# Nanobody mutations at a helical site on a Eubacteriales ATPase

A phenylalanine at the end of a helix sits in the middle of this site on a Eubacteriales ATPase, with aliphatic side chains beside it and charged ones around the rim. Every structure and outcome here is predicted by a model, and none comes from a binding experiment.

Target sequence: MKVRKRDGSLQSFDIDKIKLTLERVSDSLNMPFTGSDLRILTKVIEEEVLKTSKEVIDSGEIHKIVVDTLVKFNFKQIAEAYDNFK

Starting nanobody: QVQLQESGGGLVQPGGSLRLSCAASGFTSSTYMLRWYRQAPGEEREFVAFIYLPEDYTNYADSVKGRFTISRDNGKNTLYLQMNSLKPEDTAVYFCVADTLSGSESWGQGTQVTVSS

A model of the two together, with the target as the first chain:
Amino acid sequence: MKVRKRDGSLQSFDIDKIKLTLERVSDSLNMPFTGSDLRILTKVIEEEVLKTSKEVIDSGEIHKIVVDTLVKFNFKQIAEAYDNFK
Amino acid sequence: QVQLQESGGGLVQPGGSLRLSCAASGFTSSTYMLRWYRQAPGEEREFVAFIYLPEDYTNYADSVKGRFTISRDNGKNTLYLQMNSLKPEDTAVYFCVADTLSGSESWGQGTQVTVSS
């Protein structure tokens, strides 16, 4: 699966990039995720991305999946910060 | 579809305990989230706790951490909320909610908890 970035370039989908962004955002709020939090969030996000069954997914679609997942798991402050990060 | 029935509410003194139950049926997925919400008169619904299945990952509102414990029955789709050290501010209608993450939410009818001397 490829990700279409805002500039039109393509990159391979990499869940570890999402994990790093989650860590940076939560740390910037002094609300660090536990290892258990990150494990479940990355699992769910990756599953939702792969369920789209797209060869190419827009980075904005991944962004929405991440924000929606954070809201559902009751990380609302982090979800707001993540939404503003990109 | 998914059906939810809460029970176990009642009147209890401050410092007391109650255990709420939520009988759930009609699930078509092995992956879903079960939540407790509460709503006091004139207020918006407030998140209390959830469990994400099948991993049994749990999360709690700060206001109930250390006092409330969410759990489930291994042999049945029954969700529990053990509420200890109850305070008057815990007075509310408590709702059980099921969410398949990619589907619609299903809500129970609620059970009243009143903490008063």

Numbering is sequential along each chain, with no antibody scheme. The central residue is target Phe73, initially surrounded by binder Met33, Phe50, Tyr52 and Tyr57. At the rim, binder Glu55 and Asp99 form salt bridges with target Lys43 and Lys72, respectively. Each candidate is built on the current lead, the best design so far, and compared with it.

## Phe50Ile, Tyr52Ala and Tyr57Phe

Combining Phe50Ile, Tyr52Ala and Tyr57Phe in CDR2 ranks far worse than the start. The original rings all lie against target Phe73, with Tyr52 also covering target Ile40 and Val44 and Tyr57 hydrogen bonding to target Asp37. The candidate has no reliable placement. Lost aromatic surface is a plausible cause, though no single mutation can be blamed.

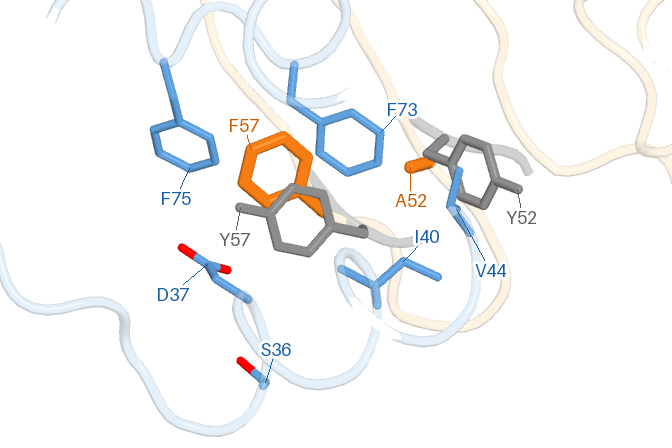
Tyr57Phe and Tyr52Ala near target Asp37, Ile40 and Phe73, with old side chains gray, new ones orange and target residues blue. In every panel, a dashed line is a polar contact in that particular model; only those that persist from model to model count as bonds in the text.

## Tyr52Phe and Pro54Lys

Tyr52Phe with Pro54Lys ranks better and becomes the current lead. Phe52 keeps the contacts with target Ile40, Val44 and Phe73, a nonpolar patch that may have little use for a hydroxyl. Position 54, also in CDR2, makes no stable contact either way.

Elsewhere, binder Ser30 gains a hydrogen bond to target Lys51, Tyr32 meets target Val44, and Glu55 adds a salt bridge to target Arg39. Target Lys72 loses its hydrogen bond from binder Arg35 and its contact with Leu101. Either mutation could be behind the gain.

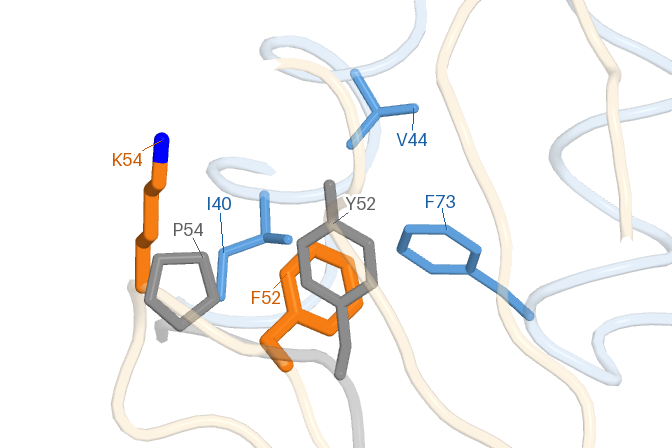
Tyr52Phe and Pro54Lys with target Ile40, Val44 and Phe73.

## Tyr32Ser

Tyr32Ser in CDR1 is predicted to be very damaging. Serine gives up the ring's contact with target Val44, and binder Ser30, Leu101 and Ser102 lose contacts with target Lys51, Glu47 and Glu48, respectively. Gains around target Lys72 and Phe73 do not compensate, suggesting that the ring helps seat this edge of the interface.

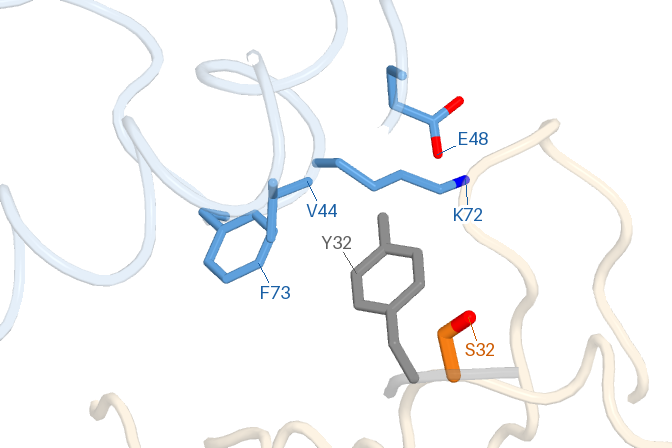
Tyr32Ser with target Val44, Glu48, Lys72 and Phe73.

## Arg35Lys and Phe50Met

Computed binding goes down sharply with Arg35Lys and Phe50Met. In CDR1, Arg35 rests against the similarly charged target Lys72, whereas Lys35 hydrogen bonds to that residue's backbone. Met50 still touches target Phe73. These local changes do not explain the drop, although, alongside some new contacts, the same Ser30, Leu101 and Ser102 interactions disappear as with Tyr32Ser.

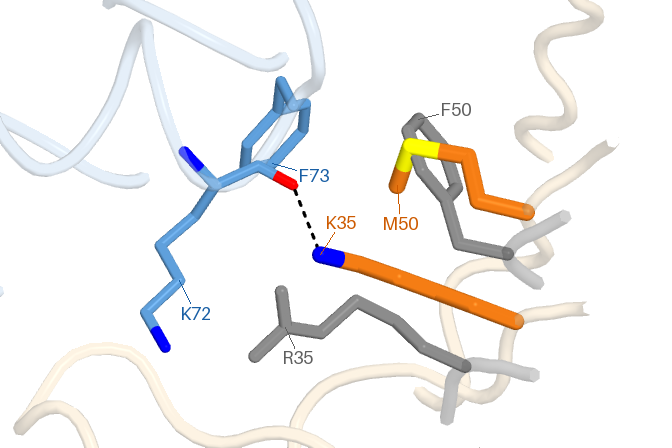
Phe50Met and Arg35Lys beside target Lys72 and Phe73.

## Met33Thr and Leu101Tyr

The candidate carrying Met33Thr and Leu101Tyr ranks far worse. In the current lead, CDR1 Met33 touches target Phe73, and CDR3 Leu101 lies along target Glu47 and Glu48. The new complex is too uncertain to read. Threonine may be too short to reach the ring, tyrosine too bulky for its spot, or both.

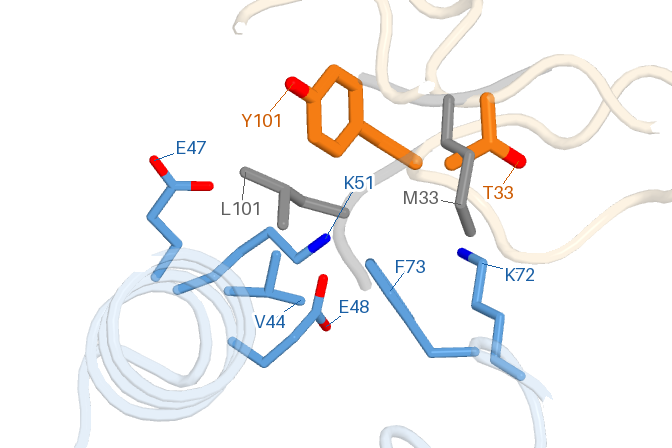
Leu101Tyr and Met33Thr with target Glu47, Glu48 and Phe73.

## Phe50Asp and Phe52Met

Phe50Asp plus Phe52Met is predicted to do severe damage. Both mutations remove rings from around target Phe73, and no dependable binding mode emerges. Burying aspartate against a hydrophobic side chain is usually costly, but its effect cannot be separated from that of Met52.

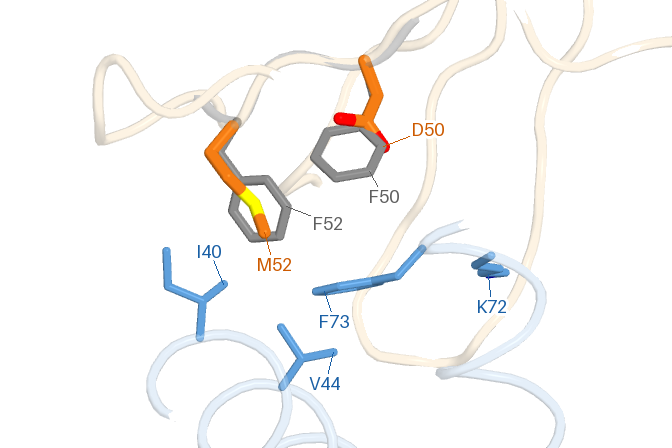
Phe52Met and Phe50Asp, overlaid on the earlier design's pose, with target Ile40, Val44 and Phe73.

## Glu55Asn

On its own, Glu55Asn ranks far worse. This CDR2 glutamate pairs with target Arg39 and Lys43, and without it the model cannot place the binder confidently. Asparagine is shorter and neutral, so the likely loss is a negative charge with enough reach for that basic patch.

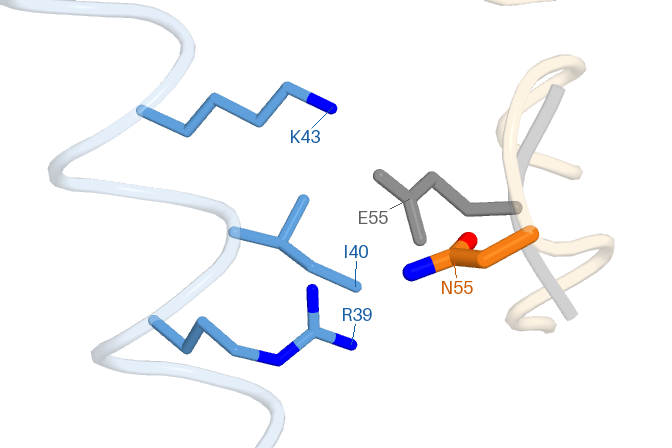
Glu55Asn, superimposed on the earlier design's pose, near target Arg39, Ile40 and Lys43.

## Ser30Asp and Glu55Asn

Pairing Ser30Asp with Glu55Asn also sends computed binding far down. Ser30 in CDR1 hydrogen bonds to target Lys51, which an aspartate could in principle attract. The placement is unreliable, however, and any such benefit apparently fails to replace the Glu55 salt bridges.

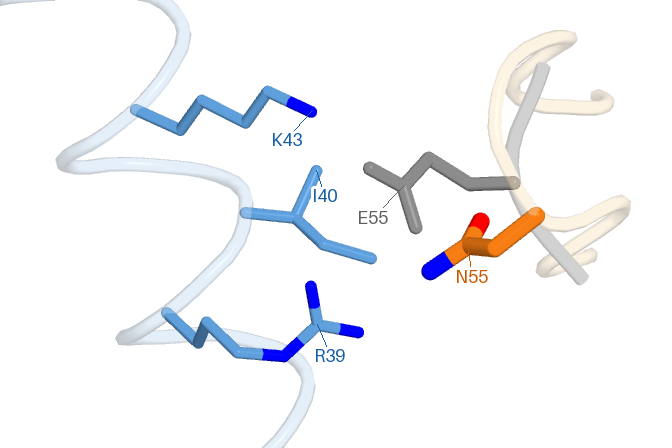
Glu55Asn in this candidate, laid onto the earlier design's pose, with target Arg39, Ile40 and Lys43.

## Met33Phe, Arg35Lys and Phe50Met

Together, Met33Phe, Arg35Lys and Phe50Met are predicted to be advantageous, and all three enter the current lead. Where Met33 touches target Phe73, Phe33 also covers target Lys72. Lys35 hydrogen bonds to the target's Lys72 backbone and Asn74, while Met50 stays against Phe73.

Framework Tyr37 gains a hydrogen bond to target Asn74. Binder Tyr32 leaves target Val44 and replaces Ser30 as the partner of target Lys51, while Leu101 shifts from target Glu47 to Val44.

Arg35Lys and Phe50Met alone rank far worse on the same parent, so Phe33 makes the difference in this combination. Perhaps its ring restores aromatic packing given up at position 50. Whether it would help alone is untested.

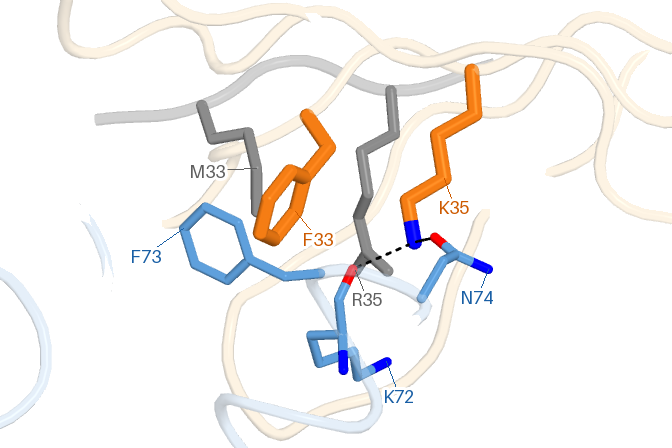
Met33Phe and Arg35Lys with target Lys72, Phe73 and Asn74.

## Glu105Asn

Glu105Asn is predicted to be tolerated, ranking about level, and is not carried forward. This CDR3 glutamate only grazes target Lys72, and asparagine makes no lasting contact. The contrast with Glu55Asn suggests that a charge matters much more when it has a steady partner.

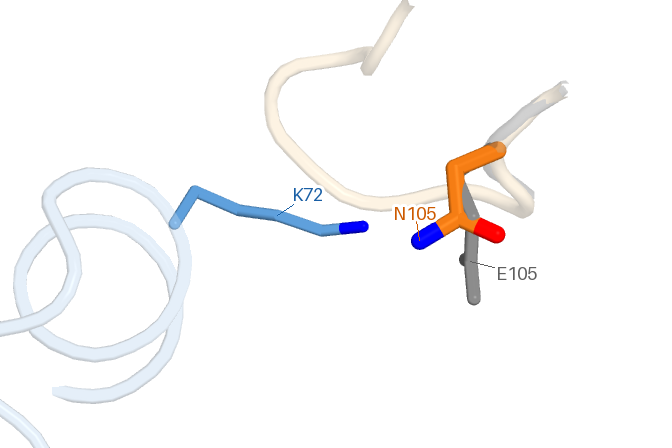
Glu105Asn and target Lys72.

## Leu101Glu

With Leu101Glu, computed binding falls steeply. Leucine rests on target Val44 and Glu48. Glutamate gains a salt bridge to target Lys51 but brings its charge close to Glu48. Binder Tyr32 also loses its bond to Lys51, and Asp99 its salt bridge to target Lys72. Repulsion and lost contacts seem to outweigh the new ion pair.

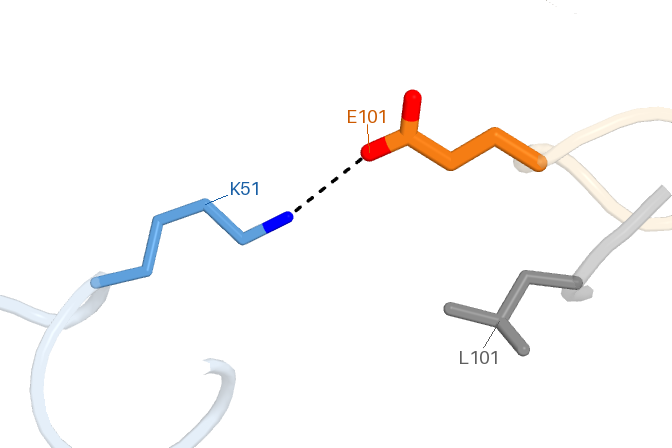
Leu101Glu near target Lys51, with the old binder overlaid on the new pose.

## Phe52Ile, Glu55Asn and Asp56Phe

The CDR2 combination of Phe52Ile, Glu55Asn and Asp56Phe ranks far worse. It removes the ring over target Ile40, Val44 and Phe73, the charge paired with target Arg39 and Lys43, and an aspartate that only brushes Arg39. No trustworthy complex results. Given its effect on an earlier lead, Glu55Asn may be enough to explain this.

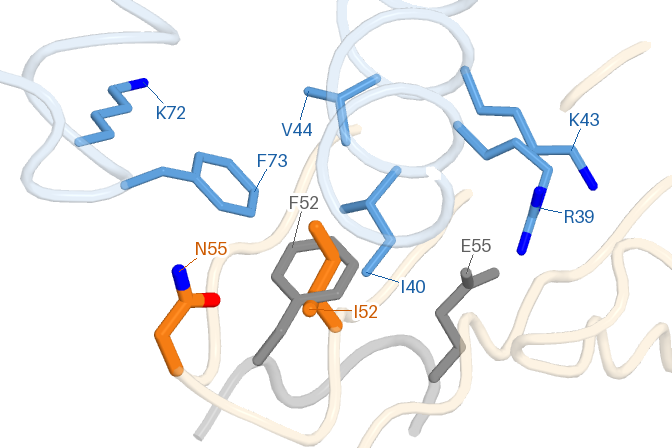
Phe52Ile and Glu55Asn with target Arg39, Ile40, Lys43 and Phe73.

## Phe33Gln

Phe33Gln is predicted to be highly damaging. The ring lying against target Lys72 and Phe73 becomes a flexible polar amide, and the binder's position becomes uncertain. A broad nonpolar face probably suits the lysine's carbon chain and the neighboring ring better.

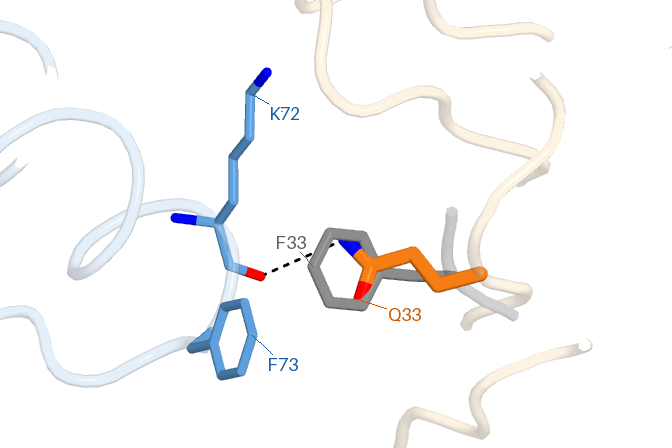
Phe33Gln beside target Lys72 and Phe73.

## Tyr57Phe

Computed binding goes up with Tyr57Phe, which joins the current lead. Tyrosine hydrogen bonds to target Asp37 and touches Ile40 and Phe73. Phenylalanine gives up that bond but lies against all of these residues, plus target Leu41 and Phe75. Nearby, binder Asn59 gains hydrogen bonds to the target backbone at Phe73 and Asn74, and a contact with Phe75.

Losing the hydroxyl seems to let the ring settle further into the hydrophobic patch. This hints that Phe50Ile or Tyr52Ala is the trouble in the first candidate, though the backgrounds differ.

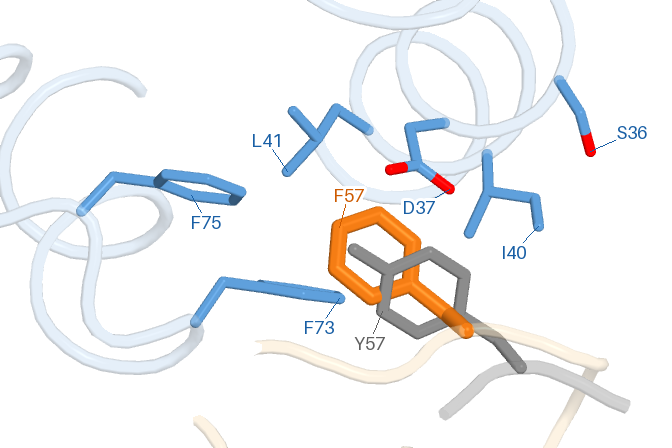
Tyr57Phe among target Asp37, Ile40, Leu41, Phe73 and Phe75.

## Tyr32Asp and Phe57Ser

Tyr32Asp with Phe57Ser ranks worse. Tyr32 now only skims target Lys51, and aspartate finds no stable partner. Ser57 retains just a glancing contact with target Ile40, so lost ring packing is the likelier cause, though it is not isolated. Binder Lys54 gains a salt bridge to target Glu47 but also approaches the positive target Lys43.

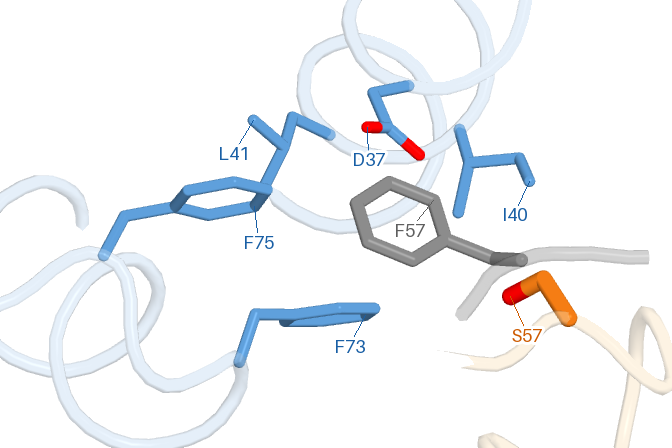
Phe57Ser with target Asp37, Ile40, Leu41, Phe73 and Phe75.

## Phe33Asp and Phe52His

Phe33Asp and Phe52His together lower computed binding greatly. Both original rings flank target Phe73, and the candidate cannot be positioned with confidence. A carboxylate and a smaller, polar ring are presumably poor partners for this nonpolar surface.

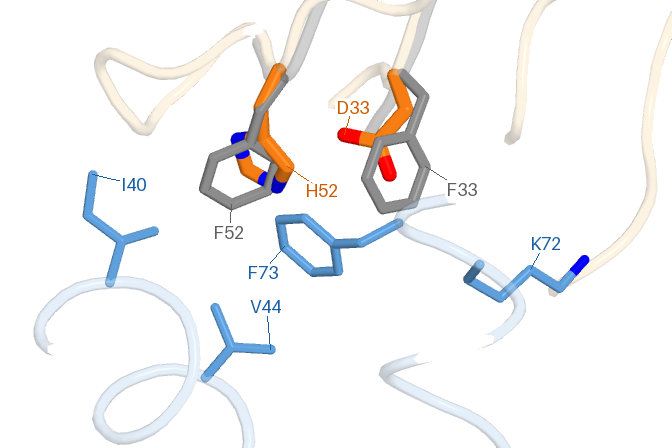
Phe52His and Phe33Asp, overlaid on the earlier design's pose, with target Ile40, Val44, Lys72 and Phe73.

## The resulting design and what the target favors

The best design overall carries Met33Phe, Arg35Lys, Phe50Met, Tyr52Phe, Pro54Lys and Tyr57Phe. It ranks far better than the start, with a confidently predicted interface.

Final sequence: QVQLQESGGGLVQPGGSLRLSCAASGFTSSTYFLKWYRQAPGEEREFVAMIFLKEDFTNYADSVKGRFTISRDNGKNTLYLQMNSLKPEDTAVYFCVADTLSGSESWGQGTQVTVSS

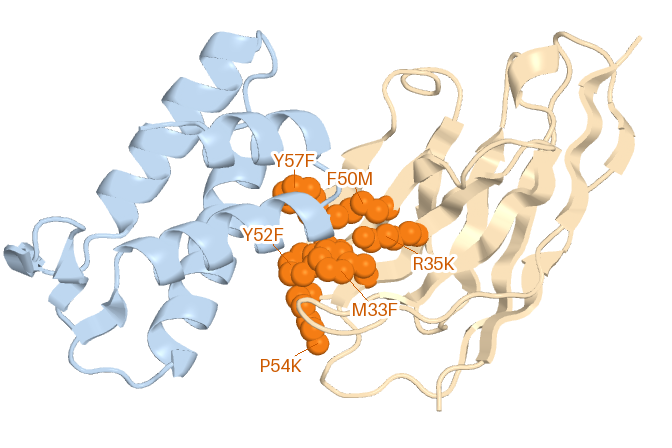
The final complex, with the target pale blue, the binder pale orange and side chains that differ from the start as orange spheres.

The predictions favor a hydrophobic collar around target Phe73, with phenylalanine at binder positions 33, 52 and 57. Met50 completes it, although the Met50 and Lys35 pair is favored only alongside Phe33. Nonpolar Leu101 extends the packing to target Val44.

Around that core, they favor matched polar groups. Binder Glu55 faces target Arg39 and Lys43, and Asp99 pairs with target Lys72. Binder Lys35, Tyr37 and Asn59 hydrogen bond along target Lys72 to Asn74. The roles of Tyr37, Asn59 and Asp99 rest on modelled contacts alone.

The predictions argue against small or polar replacements for the core rings, neutralizing Glu55, and placing an acid at position 101 beside target Glu48. Shrinking Tyr32 also looks risky, whereas peripheral Glu105 can lose its charge with little predicted effect.